# Mutating a helical minibinder against a bacterial CBS domain-containing protein

The binder covered a mostly helical surface of its target, a bacterial CBS domain-containing protein. One side of this surface was rich in lysine and arginine, while the other displayed aromatic and aliphatic side chains. All structures here were generated by modelling, and every effect on binding was predicted from them rather than measured.

Target sequence: MKIKEVMITDLTSVSDDTPIKEAVKIMSRQRIVGLPVVDNEQNVIGIITKSDAAKAFLPEYYKELQNSSFIPDFDQFSKQAKKIAHLPVRDFMTAKVYSLEEDTSRTEAANLLFRKHLRIVPVVRSGKLVGILTPSSLFKNAMEEN

Starting binder: MLERILEYFEKIAEKNEGGSEEFKRLLKRFVRLFKKFLDADDDDVEELEKELKEFKKDLIKFLKKYSSSKNSKAMKIVKFMANMVEVAKILLN

Predicted structure:
């Protein structure tokens, strides 16, 4: 059985200039741990996760922790954090992406997810995004086909 | 990265060093809430935002209550938690 038969096709991808806040809202709406990032031709160029989005704020956290005030200046931090939340996903995404061709066997896909500890993998046809694969989508359908 | 920070906070909360039971309860609450944030879907957002808002109030109360304290490690950690709660609220909104 091939992964194109079990992959999730009803999803939203994002462009590399999408604000990280918008990407996080889409992840919550689609109930997925990450989003494929694509260019104008639907080539997969990265993956963005909520953990990647949170990483964008680490330099500002470090700066606030060194603040001499015993109570954080939330007004100044919030203003800077709101600006950071609008930064593009390309600055924080994982650009080294493991992807799978849609004709890949379920067994081969399972080996990749296990070996690389992946929670989401883009599925492509000739490099173009056609779906995503998660452990849940892969294993749930396998149990049902028996 | 972020998961390693949560693991570190779990370790501190389990140790009997340097912290009050109030501080340890804040650590445990932060870990629980931030794990919820990382796994949240749209059905969870409204409740999680309410929990984060309440937790931020408790973090601020701690900072004010112990503002004269010389335990700068605990105060720095509570400041960090308050900042991360604000980030989670911004990203959920």
């Amino acid at each position: 059985m091939k992964i194109k038969e079990v992959m999730i096709t009803d999803l939203t991808s994002v462009s590399d200039d999408t604000p990280i806040k918008e990407a996080v809202k889409i992840m919550s709406r689609q109930r997925i741990v990450g989003l494929p990032v694509v260019d104008n031709e639907q080539n997969v160029i990265g993956i963005i996760t909520k953990s990647d989005a949170a990483k964008a704020f680490l330099p500002e956290y470090y700066k606030e922790l060194q603040n001499s005030s015993f109570i954080p200046d939330f007004d100044q931090f919030s203003k800077q954090a709101k600006k950071i939340a609008h930064l593009p996903v390309r600055d924080f995404m994982t650009a080294k992406v493991y992807s799978l061709e849609e004709d890949t066997s379920r067994t081969e896909a399972a080996n990749l997810l296990f070996r690389k500890h992946l929670r989401i993998v883009p599925v492509v046809r000739s490099g173009k995004l056609v779906g995503i694969l998660t452990p849940s989508s892969l294993f749930k359908n396998a149990m049902e086909e028996n | 990265m972020l998961e390693r920070i949560l693991e570190y906070f779990e370790k501190i909360a389990e140790k009997n060093e340097g912290g009050s039971e109030e501080f340890k309860r804040l650590l445990k609450r932060f870990v629980r809430l931030f794990k919820k944030f990382l796994d949240a879907d749209d059905d969870d957002v409204e409740e999680l935002e309410k929990e984060l808002k309440e937790f931020k109030k408790d973090l601020i109360k701690f900072l004010k209550k112990y503002s004269s304290s010389k335990n700068s490690k605990a105060m720095k950690i509570v400041k960090f938690m308050a900042n991360m709660v604000e980030v989670a609220k911004i990203l959920l909104n």

At the start, the binder's fourth helix lay against target Phe57, Tyr61, Phe74 and Phe77. An acidic loop after its second helix faced target Arg29, Arg31 and Lys50. Each binder mutant was built on, and compared with, the best design so far, called the baseline.

## Phe37Ser/Asp42Gln/Glu86Tyr

Phe37Ser/Asp42Gln/Glu86Tyr ranked lower than the starting design. Originally, the backbones of binder Phe37 and Asp42 hydrogen-bonded to target Lys50 and Ser28, respectively, while binder Glu86 lay against target Phe77 and hydrogen-bonded to Ser78. The mutant could not be placed reliably, so the loss could not be traced to any one mutation.

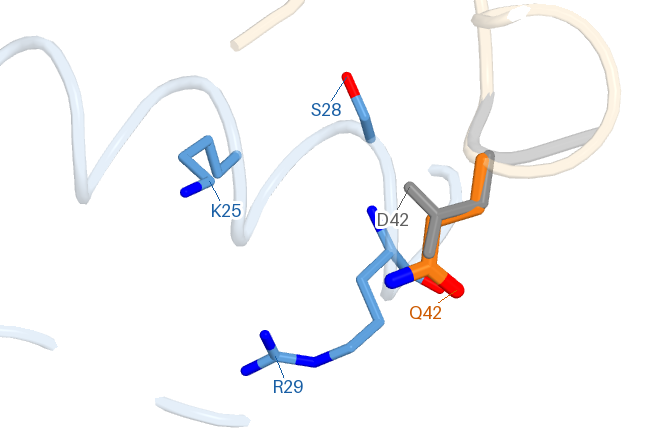
Asp42Gln overlaid on the earlier pose near target Lys25, Ser28 and Arg29, with the old side chain gray, the new one orange and target residues blue. These views use one predicted model apiece and draw its polar contacts as dashes; some don't hold up in repeat predictions, and the text doesn't count them.

## Glu14Asp/Asp43Lys/Asp44Ser

Computed binding went up with Glu14Asp/Asp43Lys/Asp44Ser, which became the baseline. In the binder loop, position 43 exchanged a salt bridge to target Arg31 for a backbone hydrogen bond, and Ser44 grazed the same arginine. Position 14, in the first helix, had no lasting contact either way.

The binder shifted, bringing its Leu38, Ala40 and Val45 against target Ser51, Ile32 and Ser28, respectively. Binder Asp41 also lost its salt bridge, so the loop's fit may have mattered more than charge pairing.

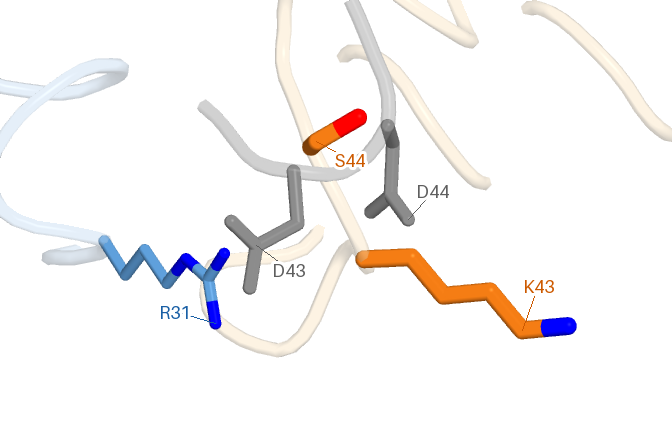
Asp43Lys and Asp44Ser beside target Arg31.

## Phe37Lys/Ser44Pro/Leu91Gln

The predicted effect of Phe37Lys/Ser44Pro/Leu91Gln was strongly negative. In the baseline, binder Phe37 and Leu91 both rested on target Val24, and Leu91 also reached target Lys21 and Phe57. Polar replacements probably suited this greasy patch poorly, and proline may have strained the loop, but there was no dependable pose to check either idea against.

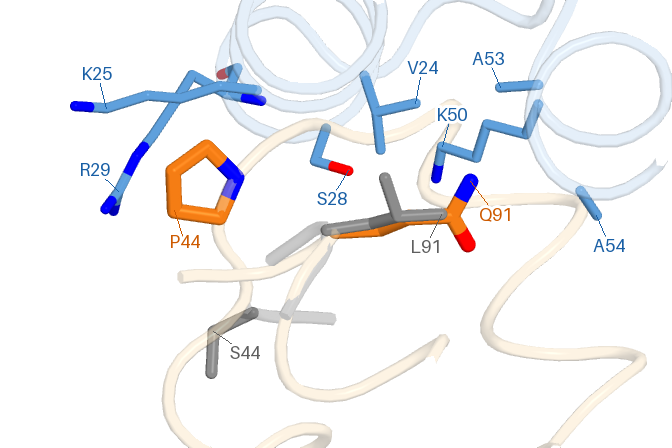
Leu91Gln and Ser44Pro overlaid on the earlier pose, with target residues including Val24, Lys25, Ser28 and Arg29.

## Ser44Ala/Val45Leu/Phe80Gln

Ser44Ala/Val45Leu/Phe80Gln ranked far lower. Binder Phe80, in the fourth helix, had nestled among target Leu58, Tyr61 and Leu65, a nonpolar setting ill suited to glutamine. That was a plausible cause, although binder Val45 had touched target Ser28 and binder Ser44 had brushed target Arg31. Modelling gave no trustworthy arrangement for the mutant.

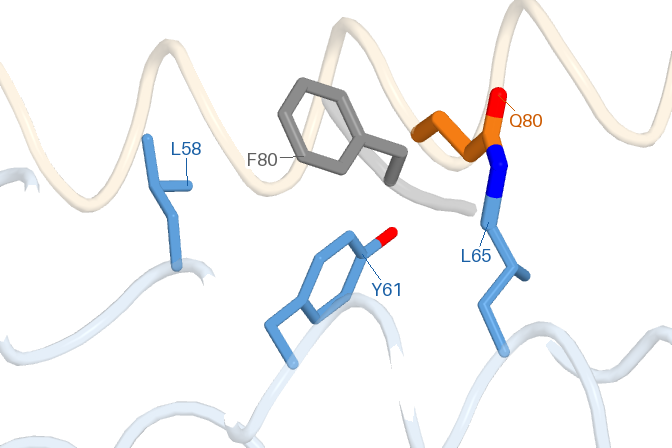
Phe80Gln with target Leu58, Tyr61 and Leu65.

## Ala40Asn/Val87Thr

Ala40Asn/Val87Thr had a positive predicted effect and was carried forward. Binder Ala40 had simply leaned on target Ile32 and Val33. Asparagine lay against target Arg31 and hydrogen-bonded to the Ile32 backbone and to Lys50, a good use of an amide that can both donate and accept.

In the fourth helix, binder Thr87 kept valine's contact with target Phe57, gave up Phe77 and hydrogen-bonded to Tyr61. The pose also moved, and binder Asp39 gained a salt bridge to target Arg119. Either mutation could have driven the gain.

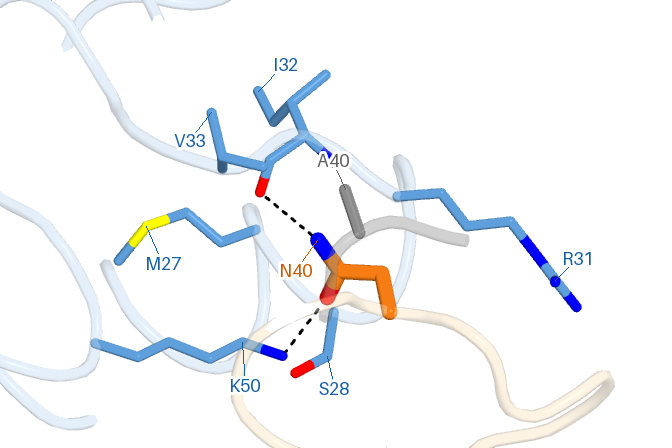
Ala40Asn among target Met27, Ser28, Arg31, Ile32, Val33 and Lys50.

## Arg4Lys/Glu21Asp/Asp42Phe

The mutant Arg4Lys/Glu21Asp/Asp42Phe ranked higher and replaced the baseline. Binder Phe42 retained the backbone hydrogen bond to target Arg31 and added packing against Ser28 and Arg31, whose flat guanidinium group can pair well with an aromatic ring. Binder Asn40 gained a hydrogen bond to the target Met27 backbone. Binder positions 4 and 21 made no persistent contacts, leaving Phe42 the likeliest contributor, though it was not tested alone.

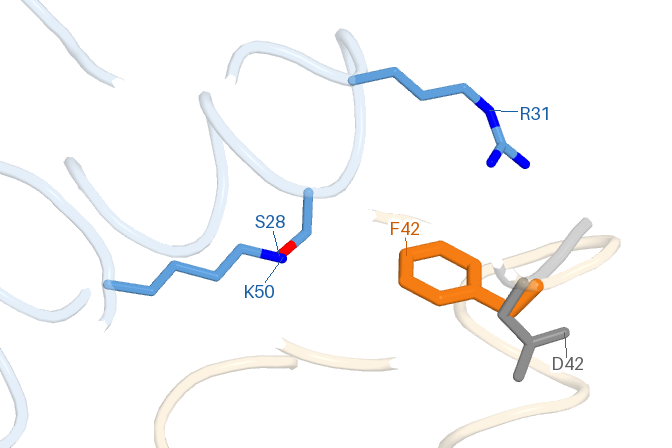
Asp42Phe with target Ser28, Arg31 and Lys50.

## Met84Leu/Thr87Ile/Leu92Trp

With Met84Leu/Thr87Ile/Leu92Trp, computed binding went down sharply. Along the binder's fourth helix, Leu84 newly reached target Leu58, Ile87 stayed on target Phe57, and Trp92, like the leucine before it, only skimmed the surface. Binder Glu86 lost target Phe77, but other contacts appeared, and the balance did not explain so large a drop.

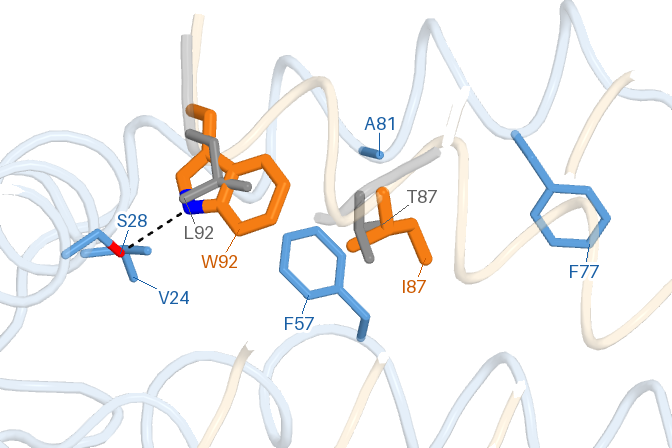
Thr87Ile and Leu92Trp with target Val24, Ser28, Phe57, Phe77 and Ala81.

## Leu2Phe/Glu86Arg

Leu2Phe/Glu86Arg ranked lower. As the pose shifted, binder position 2 traded its packing and backbone hydrogen bond with target Ser51 for contact with Ala54 and Leu58. Binder Arg86 still hydrogen-bonded to target Ser78, but it left Phe77 and put a positive charge near target Lys82. That repulsion may have contributed.

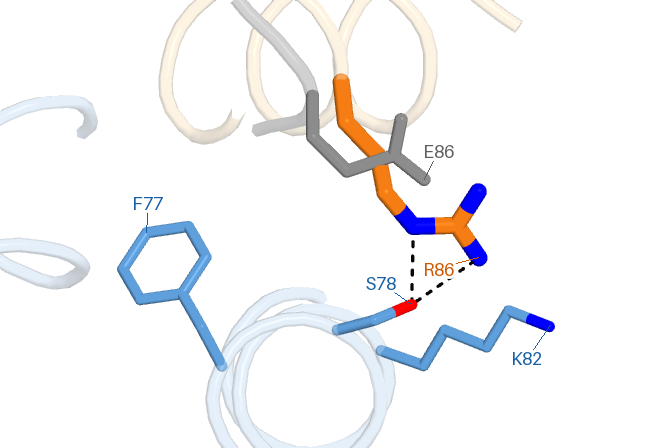
Glu86Arg beside target Phe77, Ser78 and Lys82.

## Val45Ile/Ile90Ala

For Val45Ile/Ile90Ala, the predicted effect was large and negative. Both binder positions kept their partners: target Ser28 and Arg29 for position 45, and target Ala81 and Lys82 for position 90. Alanine, however, probably buried much less surface than isoleucine. The binder also lost the salt bridge from its Asp39 to target Arg119 and the hydrogen bond from its Asn40 to target Met27, so a disturbed loop was another possible cause.

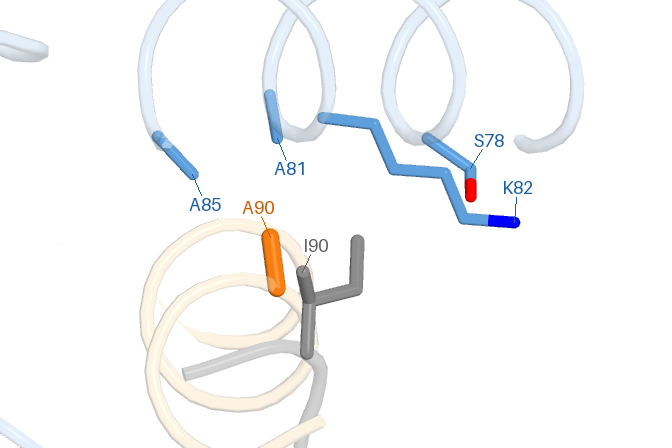
Ile90Ala with target Ser78, Ala81, Lys82 and Ala85.

## Leu2Ala/Leu63Ile

Computed binding went down for Leu2Ala/Leu63Ile. Binder Leu2 had held target Ser51 through packing and a backbone hydrogen bond, whereas alanine made only glancing contact. Position 63, in the binder's third helix, had no consistent partner in either model, which pointed tentatively to the smaller side chain at position 2.

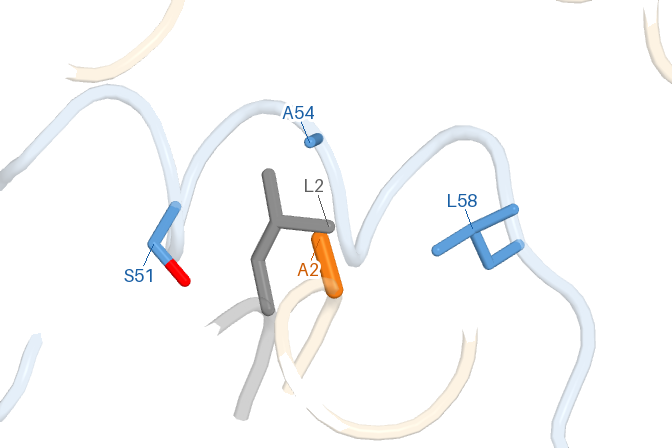
Leu2Ala near target Ser51, Ala54 and Leu58.

## Phe37Tyr/Glu46Ile/Thr87Val

Phe37Tyr/Glu46Ile/Thr87Val ranked about level with the baseline and was not kept. Binder Tyr37 reproduced phenylalanine's contacts with target Val24 and Lys50, suggesting that either ring fitted. Binder position 46 lost its salt bridge to target Arg29, while binder Val87 added target Phe77 to its Phe57 contact. These effects may have been small or may have cancelled.

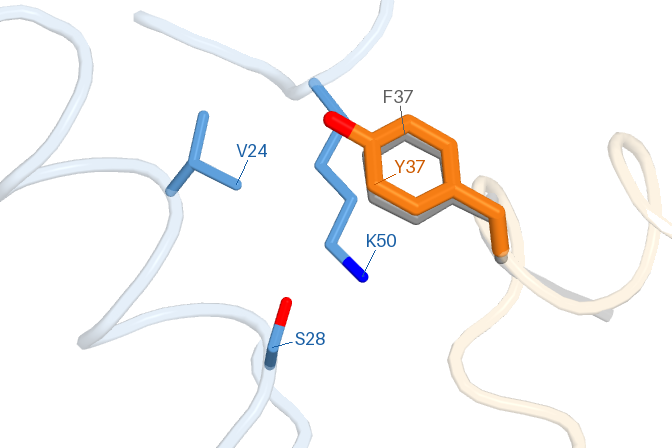
Phe37Tyr with target Val24, Ser28 and Lys50.

## Asn40Asp/Phe80Leu

The predicted effect of Asn40Asp/Phe80Leu was negative. Binder Asp40 formed a salt bridge with target Lys50 but lost the hydrogen bonds to the Met27 and Ile32 backbones. Unlike an amide, a carboxylate cannot donate to backbone carbonyls, which may have outweighed the new charge pair. Binder Leu80 still touched target Tyr61 and added Leu65, though removing the ring could also have had a cost.

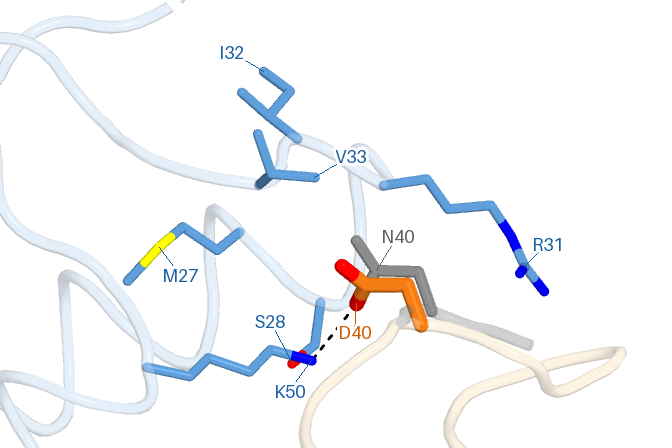
Asn40Asp among target Met27, Ser28, Arg31, Ile32, Val33 and Lys50.

## Glu3Asn/Lys79Arg

Glu3Asn/Lys79Arg left computed binding essentially unchanged, and the baseline stayed. Binder position 3 lost its hydrogen bond to target Ser51, apparently at little cost. Binder Arg79 rested on target Pro72 just as lysine had, consistent with one long, basic side chain standing in for another.

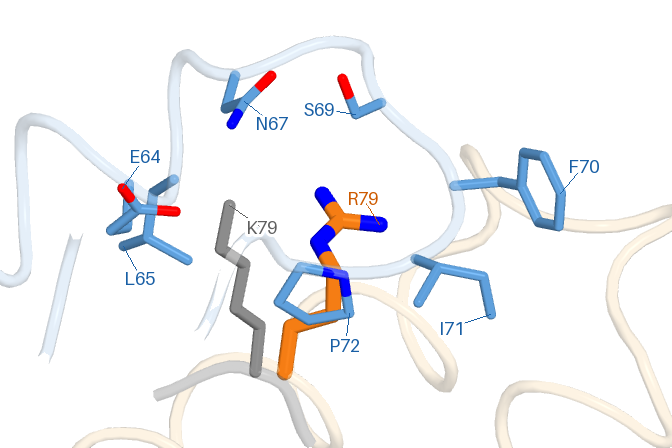
Lys79Arg with target residues including Glu64, Ser69, Phe70 and Pro72.

## Met1Tyr/Phe42Val/Ala82Gly

Met1Tyr/Phe42Val/Ala82Gly ranked much lower. Binder Tyr1 kept methionine's contact with target Lys55. Binder Val42 preserved the backbone hydrogen bond to target Arg31 but lost the ring's packing against Ser28 and Arg31. Binder Gly82 scarcely reached target Phe74, where alanine had sat, and glycine also tends to destabilize helices. Both truncations were plausible causes.

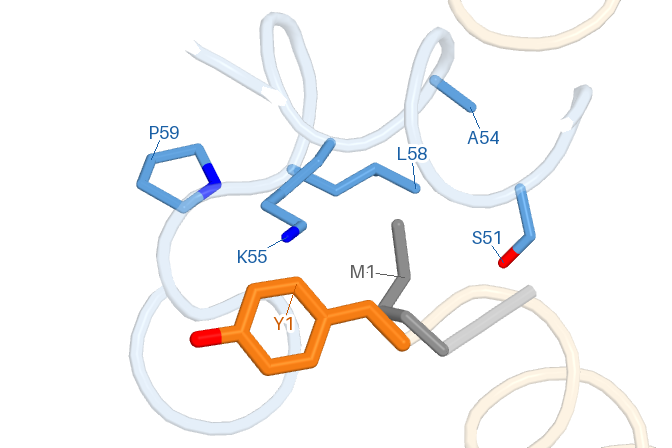
Met1Tyr with target Ser51, Ala54, Lys55, Leu58 and Pro59.

## Tyr8Glu/Asn93Ser

With Tyr8Glu/Asn93Ser, computed binding went up, and both mutations were kept. At the binder's C-terminus, Asn93 had only brushed target Lys21 and Lys25. Serine hydrogen-bonded to both through its backbone and to Lys21 through its hydroxyl, possibly securing the end of the fourth helix. Binder Lys79 also gained a salt bridge to target Glu64. Binder position 8 had no stable contact before or after, although added negative charge might have suited this basic surface.

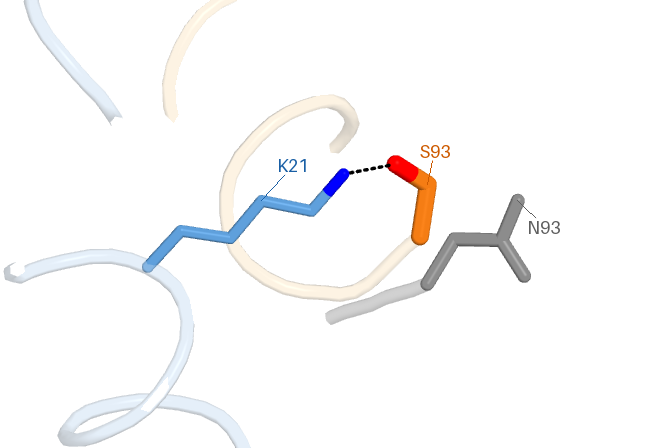
Asn93Ser beside target Lys21.

## Asn40Tyr/Lys79Ile/Glu86Trp

Asn40Tyr/Lys79Ile/Glu86Trp had a strongly negative predicted effect. Binder Asn40 had hydrogen-bonded to target Met27, Arg31, Ile32 and Lys50. Binder Lys79 had made polar contacts with target Glu64 and Ser69, and binder Glu86 had lain against target Phe74 and Phe77. Tyrosine was probably too bulky for the loop site, and isoleucine lacked lysine's amine, but no convincing pose emerged to separate these effects from that of tryptophan.

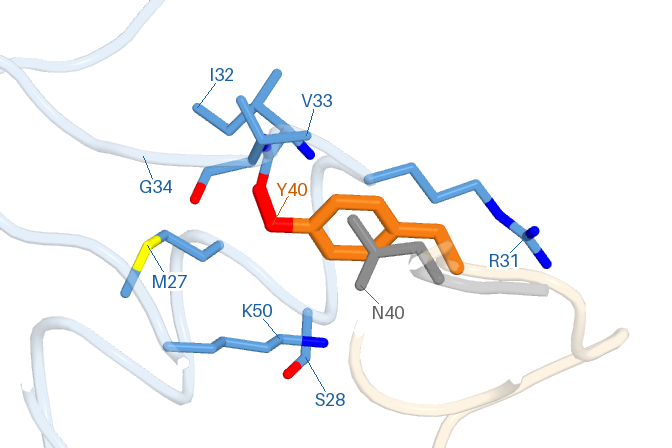
Asn40Tyr with target residues including Met27, Arg31, Ile32 and Lys50.

## Glu7Arg/Phe80Ile/Glu86Asn

Glu7Arg/Phe80Ile/Glu86Asn ranked far below the baseline. Binder position 80 moved from target Tyr61 to Leu65, and binder Asn86 hydrogen-bonded to target Ser78 instead of covering Phe74 and Phe77. Reduced contact with these three aromatic residues may explain the drop. Binder position 7 still had no regular partner, but nearby Leu2 and Glu3 lost their hydrogen bonds to target Ser51.

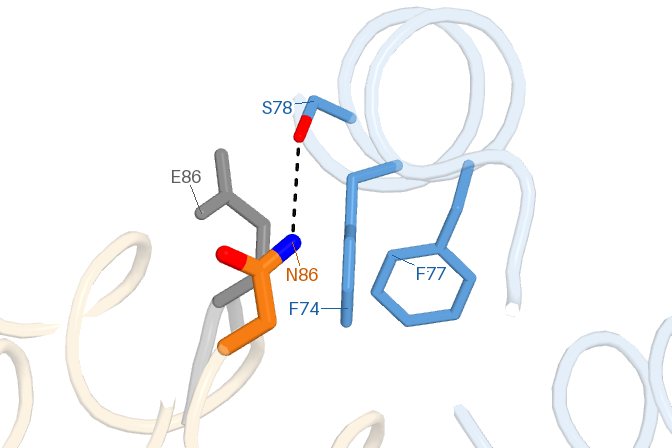
Glu86Asn with target Phe74, Phe77 and Ser78.

## The resulting design

The best design overall was the Tyr8Glu/Asn93Ser mutant, which also carried Glu14Asp/Asp43Lys/Asp44Ser, Ala40Asn/Val87Thr and Arg4Lys/Glu21Asp/Asp42Phe. It ranked far higher than the start, and its interface was predicted with confidence.

Final binder: MLEKILEEFEKIADKNEGGSDEFKRLLKRFVRLFKKFLDNDFKSVEELEKELKEFKKDLIKFLKKYSSSKNSKAMKIVKFMANMVETAKILLS

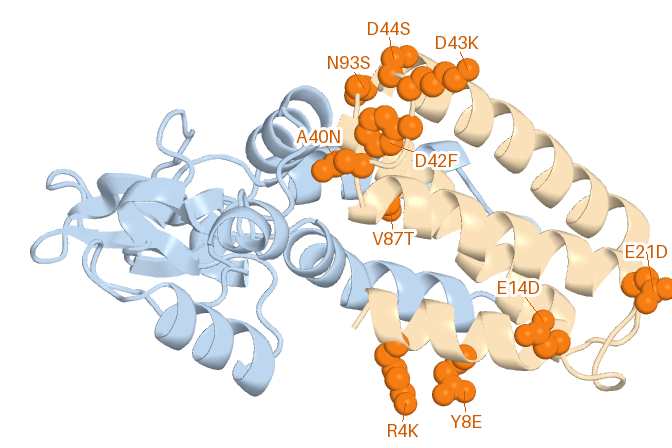
The final complex, with the target pale blue, the binder pale orange and side chains that differ from the start as orange spheres.

## What this target wants from a binder

Because mutations always came in groups, preferences at single positions remained inferences. Around target Arg31 and Lys50, the predictions favored hydrogen bonding and close fit over simply adding acids. That meant an asparagine at binder position 40, a phenylalanine at 42 and a backbone hydrogen bond from 43, with binder Asp39 supplying a salt bridge to target Arg119. A serine at the binder's C-terminus appeared to suit target Lys21 and Lys25.

On the nonpolar surface, the predictions favored keeping aromatic rings at binder positions 37 and 80, large aliphatic side chains at 2, 90 and 91, and alanine at 82. They also favored glutamate at 86, and accepted threonine or valine at 87 and lysine or arginine at 79.

The changes to avoid, judging by the lower-ranked mutants, were replacing the ring or aliphatic group at binder position 37, 80 or 91 with a polar group, shrinking 2, 42, 82 or 90, putting an acid or a bulky ring at 40, and placing a positive charge at 86 next to target Lys82.